A phenylalanine on a loop, with a proline right beside it, offers a binder a patch of bare hydrophobic surface on this target, a Gp37 family protein from Stappiaceae (the sequence may be a single domain of it). The site continues across neighboring strands that mix polar, charged and nonpolar side chains.

Target: MSVIQSIETQLIARLKRCLPSKFYVAGFPGNPEAFDPAKMRAAALVHYSGARYGEGNGMDLARQSRELRFTIVLYLGDLNGGAAAYPILDTMRQWLQNTALEGATPLKMMSERLTDQAAGQWEWQVDVSCVVASVAAEQSPARPRIPLTRFQEEG

Starting binder: GLKTKKDRDDFARSLRLLGFFIQLVADSYEDMSSNPGVSDEELEEYAKVQLKKAVAFYKAIVKKFFG

In silico complex, binder last:
């Protein structure tokens, strides 16, 4: 299992534990084999938004930091008014901020924003990130180290 | 079918979800492609994986409403 899939899976599991049980939590855009548009009235969908690698370390790139970014898309359609989202967002932040997932640094909260409001449904995006190691493939075997030799000098 | 108001609303919501997913993929792809640390192979794999998800989701919409 790739590190990306592993972290996505752990993030989904964490969200299932902190959000009300009515929420549909899955990888974005959802499970196509169990597709049900009604579930999108209360959903948290996890999208892998890509990686960034450390810059300014051009001298030695054998090891670099690899920042993985995930976008959690919240669909909130069963709430009385837009402010009803605020406790849900607070709960998510509290459960995600500085959470240690296996294989990565603790989660960093990056941003949250309302991105759409239509047809009685609110869409929020919450961006989080964490860092994993990225190690270059090992090169051909190193040249043998020349051992210290005993020299006989004549003189 | 799209004969009821509920069916039409559900279909529209499904289309919006698919469109938003595609937009997120495009934004993510552009961000990755601008980072010199991302290899051509990693970028291509990202695109293939995300496009497979989009196709699967499109097929699910067709099956739900027209199949």
């Amino acid at each position: 299992m790739s590190v990306i899939q592993s972290i996505e899976t752990q993030l989904i599991a964490r969200l299932k534990r902190c959000l009300p049980s009515k929420f549909y939590v899955a990888g974005f855009p959802g499970n196509p084999e169990a597709f049900d548009p009604a579930k999108m009235r209360a959903a948290a969908l996890v999208h892998y938004s890509g990686a960034r690698y450390g810059e300014g370390n051009g001298m030695d790139l054998a090891r670099q930091s690899r920042e993985l970014r995930f976008t959690i898309v919240l669909y909130l359609g069963d709430l009385n008014g837009g402010a009803a989202a605020y406790p849900i967002l607070d709960t998510m932040r509290q459960w995600l901020q500085n959470t240690a997932l296996e294989g990565a640094t603790p989660l960093k909260m990056m941003s949250e924003r309302l991105t759409d409001q239509a047809a009685g449904q609110w869409e929020w995006q919450v961006d989080v990130s964490c860092v994993v190691a990225s190690v270059a493939a090992e090169q051909s075997p190193a040249r043998p180290r020349i051992p210290l030799t005993r020299f006989q000098e004549e003189g | 079918g799209l004969k009821t108001k509920k069916d039409r609303d559900d279909f529209a919501r499904s289309l919006r979800l698919l469109g938003f997913f595609i937009q997120l993929v495009a934004d993510s792809y552009e961000d990755m492609s601008s980072n010199p640390g991302v290899s051509d192979e990693e970028l291509e794999e990202y695109a293939k994986v995300q496009l497979k998800k989009a196709v699967a989701f499109y097929k699910a919409i067709v099956k739900k409403f027209f199949g």

The binder has 67 residues and meets the site with two helices and their connecting loop. Each step alters the parent, meaning the best design so far. All structures and binding changes here come from a model's predictions, and none is measured.

## Step 1: S28V

In the binder's first helix, S28 hydrogen bonds to target H47 and rests against S49. S28V is expected to be a much weaker binder. Valine still touches S49 but cannot make the hydrogen bond, and binder V38, E42 and Y46 lose contacts too. The branched side chain may pry this end of the interface apart.

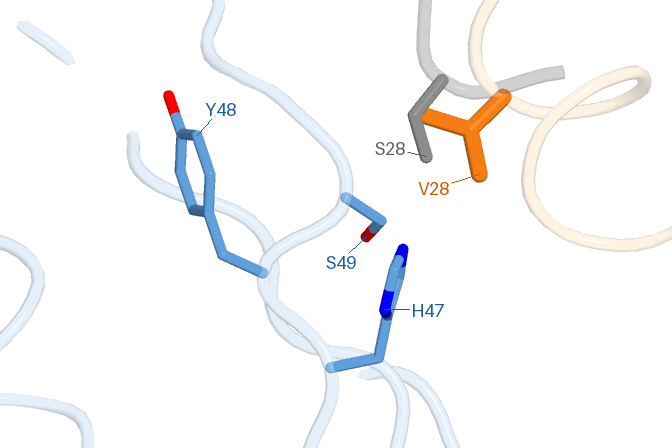
S28V near target H47, Y48 and S49, with the old side chain gray, the new one orange and the target's residues blue. Throughout, dashed lines are the polar contacts of just the one model drawn; the text counts only contacts that most of the models share.

## Step 2: F21Y

Binder F21, also in the first helix, lies against the target's loop pair, F28 and P29. With F21Y, predicted affinity is far lower. The variant has no reliable placement on the target, so its contacts cannot be read. Possibly the added hydroxyl finds neither room nor a partner.

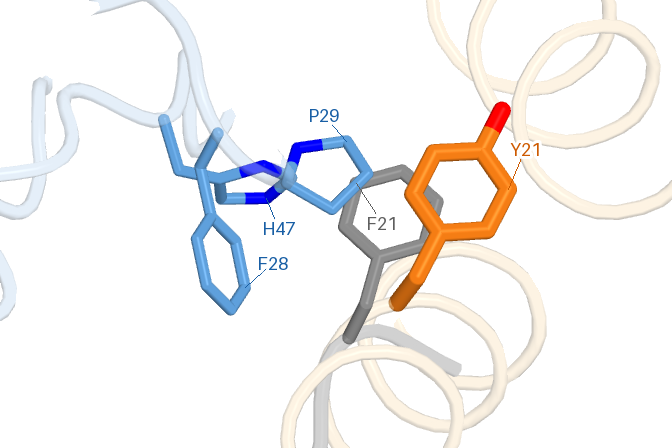
F21Y laid onto the parent's pose, beside target F28, P29 and H47.

## Step 3: F20Y

Next door, binder F20 sits against target F28, V73, E123 and Q125. F20Y is computed to be unfavorable. Tyrosine keeps F28 and E123 and hydrogen bonds to Q125, but leaves V73. Accommodating the hydroxyl may shift the rigid ring at a cost the new bond does not repay.

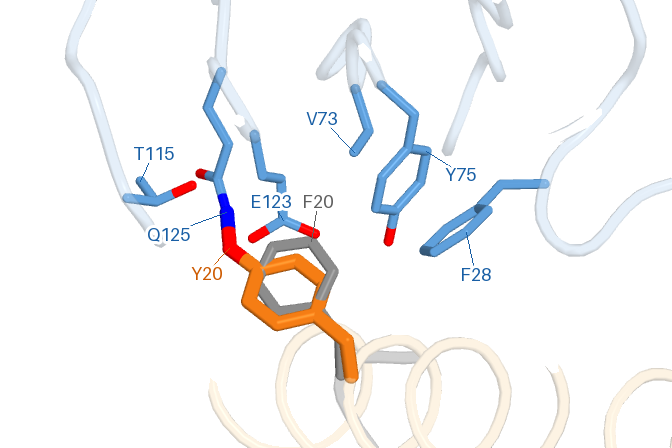
F20Y among target F28, V73, E123 and Q125.

## Step 4: E42R

In the second helix, binder E42 forms a salt bridge with target R66, and both touches and hydrogen bonds to Y53. E42R has lower predicted affinity. Arginine retains a hydrogen bond to Y53 but puts a positive charge near R66, probably turning attraction into repulsion.

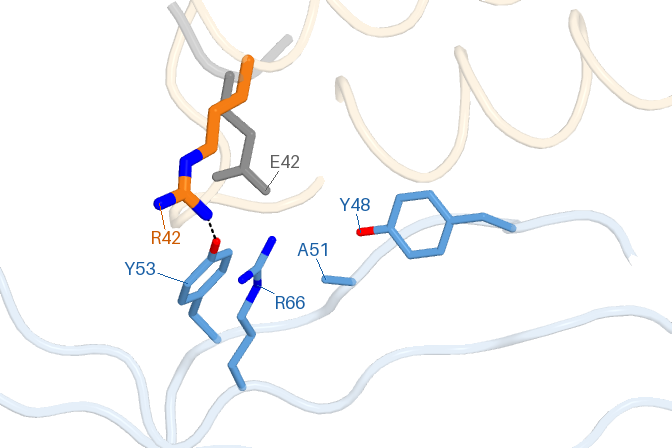
E42R beside target Y53 and R66.

## Step 5: F57L

Binder F57, farther along the second helix, contacts target P29 and F35. F57L is computed to be favorable and becomes the parent. Leucine touches the same residues, while binder K64 slips off target P37. The contacts do not explain the gain, though a smaller hydrophobic side chain may settle more easily against the loop.

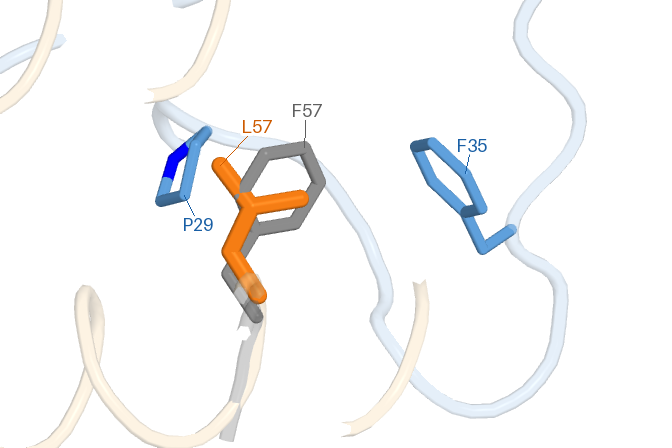
F57L against target P29 and F35.

## Step 6: R13G/L57F/I61K

In the parent, first-helix R13 touches target M40 and Q121, hydrogen bonds to Q121 and lies near the like-charged R41. Binder L57 contacts target P29 and F35, and I61 contacts F35. R13G/L57F/I61K is expected to be a weaker binder.

G13 only grazes target F35, F57 lies on P29 and P32, and K61 touches P32 and bonds to its backbone. The second helix largely lets go of target F35, a plausible cause. Glycine also tends to destabilize helices, and F57 reverses an earlier gain, so no single change can take the blame.

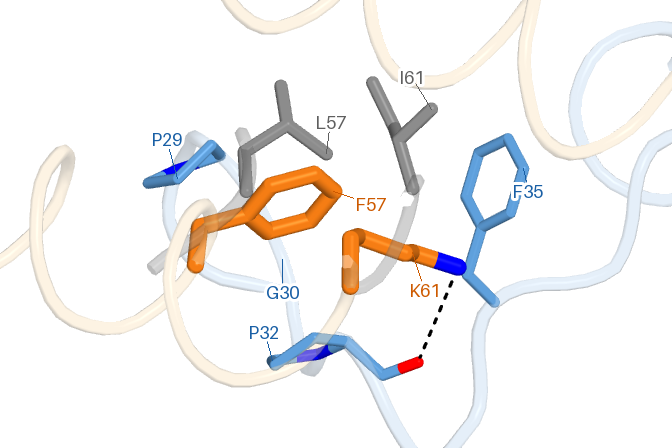
L57F/I61K near target P29, P32 and F35.

## Step 7: F20K

Binder F20 still spans target F28, V73, E123 and Q125. Predicted affinity is higher with F20K, which is carried forward. Lysine touches F28 and E123 and forms a salt bridge with E123, while binder K64 regains target P37. This partly greasy, partly acidic spot seems to suit a flexible carbon chain with a positive tip, which tyrosine could not supply.

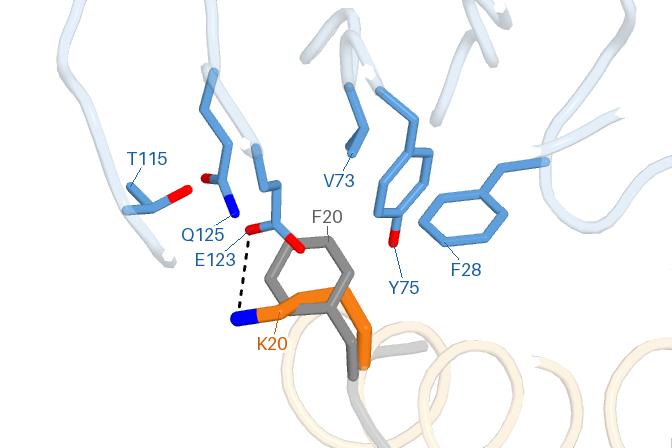
F20K among target F28, V73, E123 and Q125.

## Step 8: R16K

Binder R16, in the first helix, makes a salt bridge with target D116. R16K is computed to be neutral, and the parent stays. Lysine finds no lasting partner, and binder R13 loses its hydrogen bond to target Q121. The bridge apparently contributes little, as is common for ion pairs exposed to water.

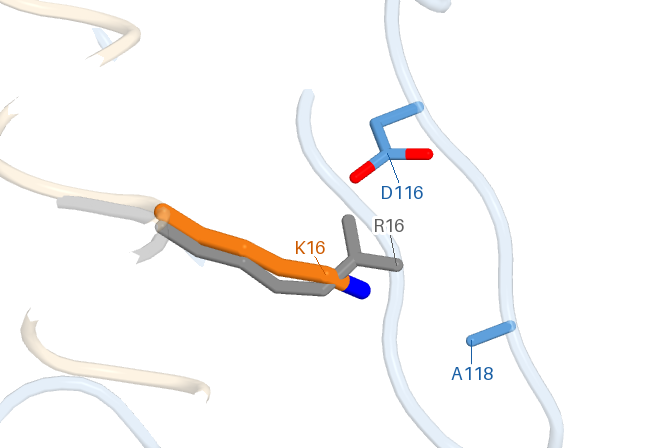
R16K near target D116 and A118.

## Step 9: D10N

Early in the first helix, binder D10 rests on target P37. D10N leaves predicted affinity about the same and is not kept. The similarly shaped asparagine also touches P37, although binder K64 loses that contact. The negative charge seems dispensable in this parent.

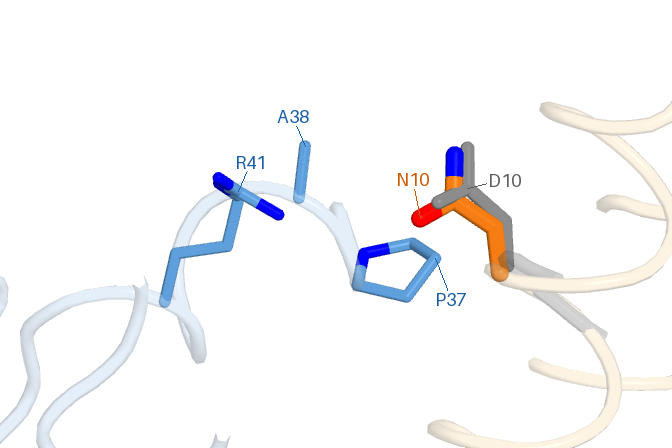
D10N near target P37, A38 and R41.

## Step 10: K53E

Binder K53, in the second helix, leans on target P29. K53E is computed to be unfavorable. Glutamate still touches P29, but binder R13 and S28 lose their bonds to target Q121 and H47, and A56 leaves P32. Reversing the charge may unsettle the pose, though the local contacts show no clear cause.

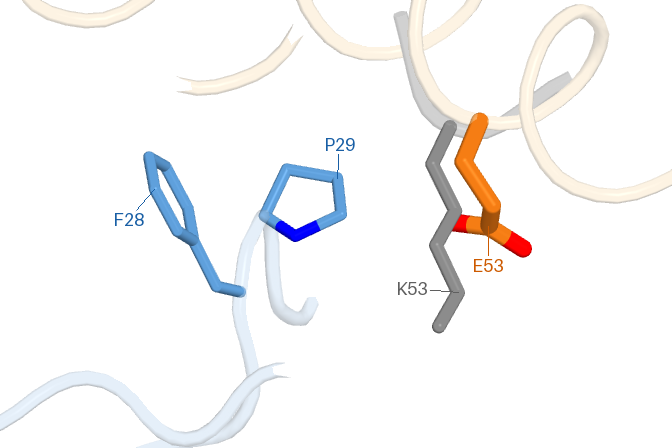
K53E beside target F28 and P29.

## Step 11: M32F

Late in the first helix, binder M32 lies over target G50. M32F is expected to bind about as well as the parent, which stays. The ring covers G50 and A51, while binder K20 swaps its salt bridge from target E123 to D116 and leaves F28. Gains and losses may cancel.

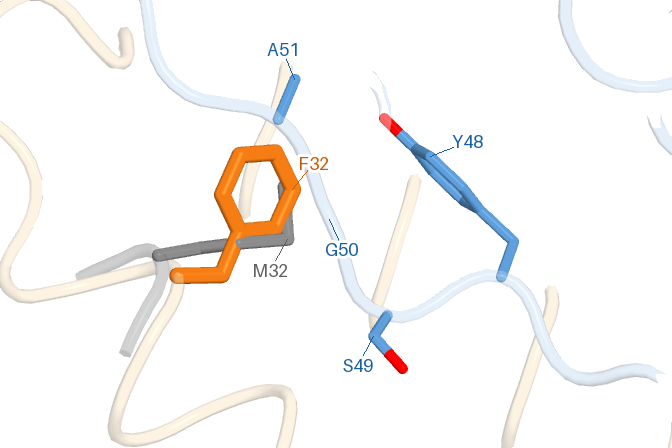
M32F over target G50 and A51.

## Step 12: S28A

Binder S28 hydrogen bonds to target H47 and touches S49. With S28A, predicted affinity is essentially unchanged, and serine is retained. Alanine keeps the S49 contact without the hydrogen bond. Since that bond is expendable, valine's large penalty more likely comes from its bulk.

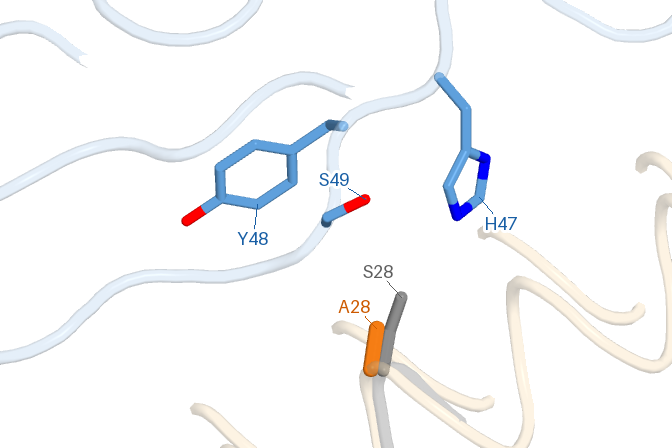
S28A near target H47 and S49.

## Step 13: K53W

The parent's K53 contacts target P29. K53W is computed to be neutral and is not adopted. Tryptophan reaches both P29 and P32, but the extra surface brings no net gain. A positive charge is evidently unnecessary here, so glutamate's penalty probably reflects something it adds, such as negative charge.

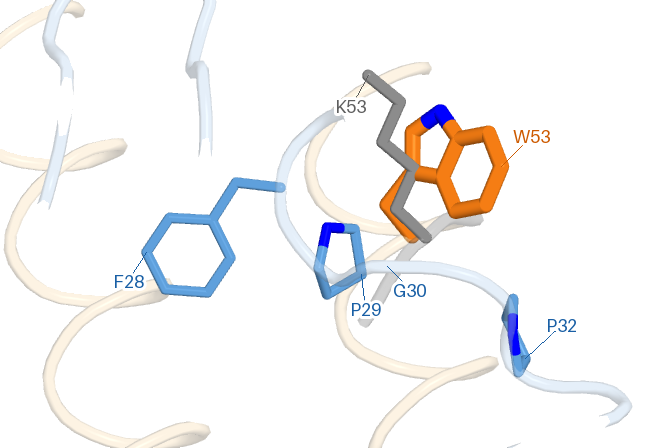
K53W beside target P29 and P32.

## Step 14: I61Y

Binder I61, in the second helix, sits against target F35. I61Y is expected to be a weaker binder. Tyrosine keeps that contact, but binder L57 comes off F35 and A56 comes off P32. The larger ring seems to displace its neighbors from the target loop.

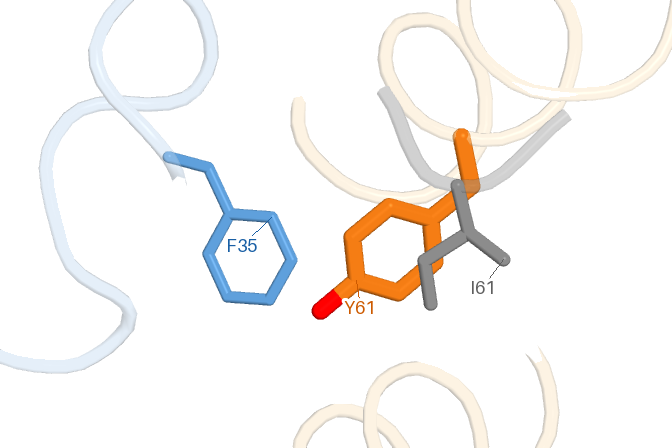
I61Y against target F35.

## Step 15: S28N

Binder S28, bonded to target H47 and touching S49, now becomes asparagine. Predicted affinity is lower for S28N. The S49 contact remains, but the H47 bond goes, binder Y46 leaves target Y48, and V38 leaves Y53. Both larger replacements disturb the same region while alanine is tolerated, which suggests that space is limiting.

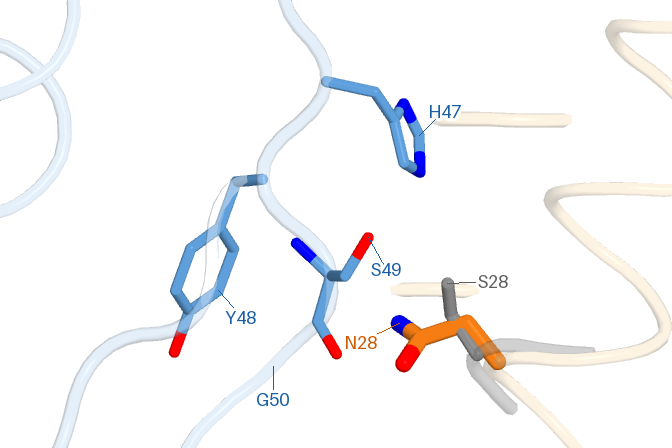
S28N near target H47, Y48 and S49.

## Step 16: Y46F

In the second helix, binder Y46 lies on target Y48 and hydrogen bonds to H47 and the Y48 backbone. Y46F is computed to be unfavorable. The ring still touches Y48, but the hydrogen bonds vanish with the hydroxyl. That group probably anchors the helix to the target strand.

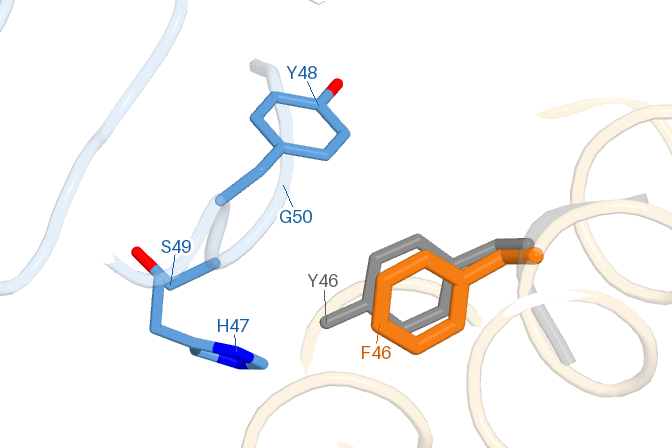
Y46F beside target H47 and Y48.

## Step 17: Q50N

One turn along, binder Q50 only brushes target H47. Q50N makes no real difference to predicted affinity, and the parent stays. The shorter amide is just as marginally involved, which probably explains the tolerance.

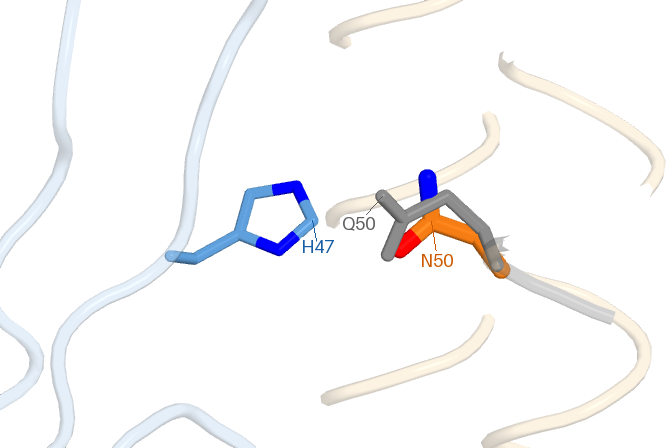
Q50N near target H47.

## Step 18: E42Y

Binder E42 holds target Y53 by contact and a hydrogen bond, and pairs with R66. E42Y is expected to be a weaker binder. Tyrosine gives up all of this for a hydrogen bond to target Y48. Both replacements at this position lose the salt bridge, suggesting that the acid matters.

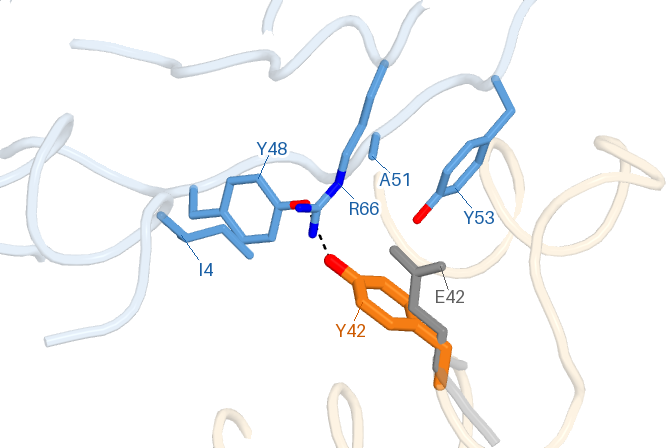
E42Y among target Y48, Y53 and R66.

## Step 19: R13F/F21L/N35D

Binder R13 touches target M40 and R41, whose charge it shares, and hydrogen bonds to Q121. Binder F21 lies on target F28 and P29, while N35, in the binder's loop, skims A51, R52 and Y53. R13F/F21L/N35D is computed to be favorable and becomes the parent.

F13 nestles among target P37, M40, R41, Y75 and Q121, and binder D10 gains a salt bridge with R41. L21 keeps the phenylalanine's contacts. D35 forms a salt bridge with target R52 and hydrogen bonds to the Y53 backbone. Relieved repulsion, fuller packing and new ion pairs could all help, but none of the three changes is tested alone.

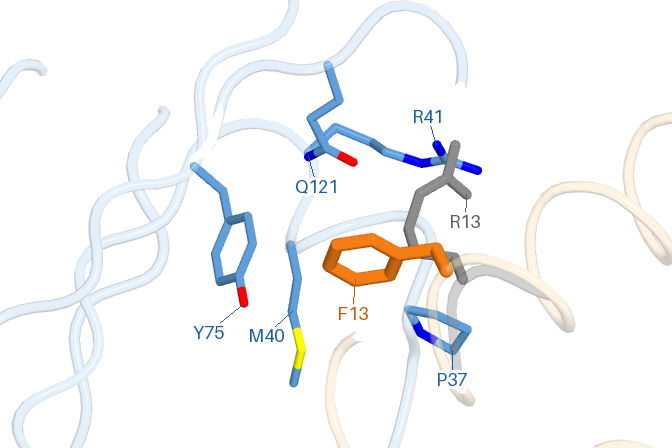
R13F among target P37, M40, R41, Y75 and Q121.

## The resulting design

The best design carries R13F/F20K/F21L/N35D/F57L. Its predicted affinity is far higher than that of the start, and its interface is modelled with confidence.

Final binder: GLKTKKDRDDFAFSLRLLGKLIQLVADSYEDMSSDPGVSDEELEEYAKVQLKKAVALYKAIVKKFFG

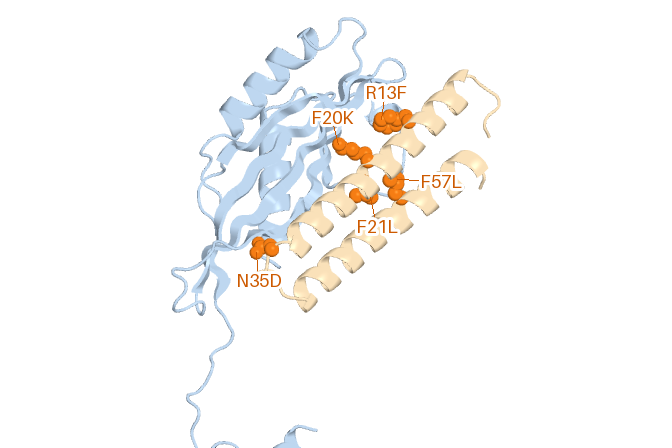
The whole final complex, with the target pale blue, the binder pale orange and the side chains that differ from the start as orange spheres.

## What this target wants

The predictions favor hydrophobic cover for the target's F28, P29, P32 and F35, supplied by binder L17, L21, L24, A56, L57, A60 and I61. Moderate size suits this surface: leucine is preferred to phenylalanine at binder position 57, and tyrosine is best avoided at 21 and 61.

Around that core, the predictions favor complementary charge, with lysine at binder position 20 facing target E123 and glutamate at 42 facing R66. Tyrosine is disfavored at both, as is arginine at 42. Phenylalanine at binder position 13 and aspartate at 35 fit their surroundings, but they are supported only as a set with L21.

Along the target's H47 to S49 strand, the modelled interface needs the hydroxyl of binder Y46 and a small residue, serine or alanine, at binder position 28. Binder positions 10, 16, 32 and 50 tolerate the changes tried, and 53 accepts tryptophan but not glutamate. Added bulk alone brings no predicted gain at the positions tested, and it is most costly where it appears to push neighboring contacts apart.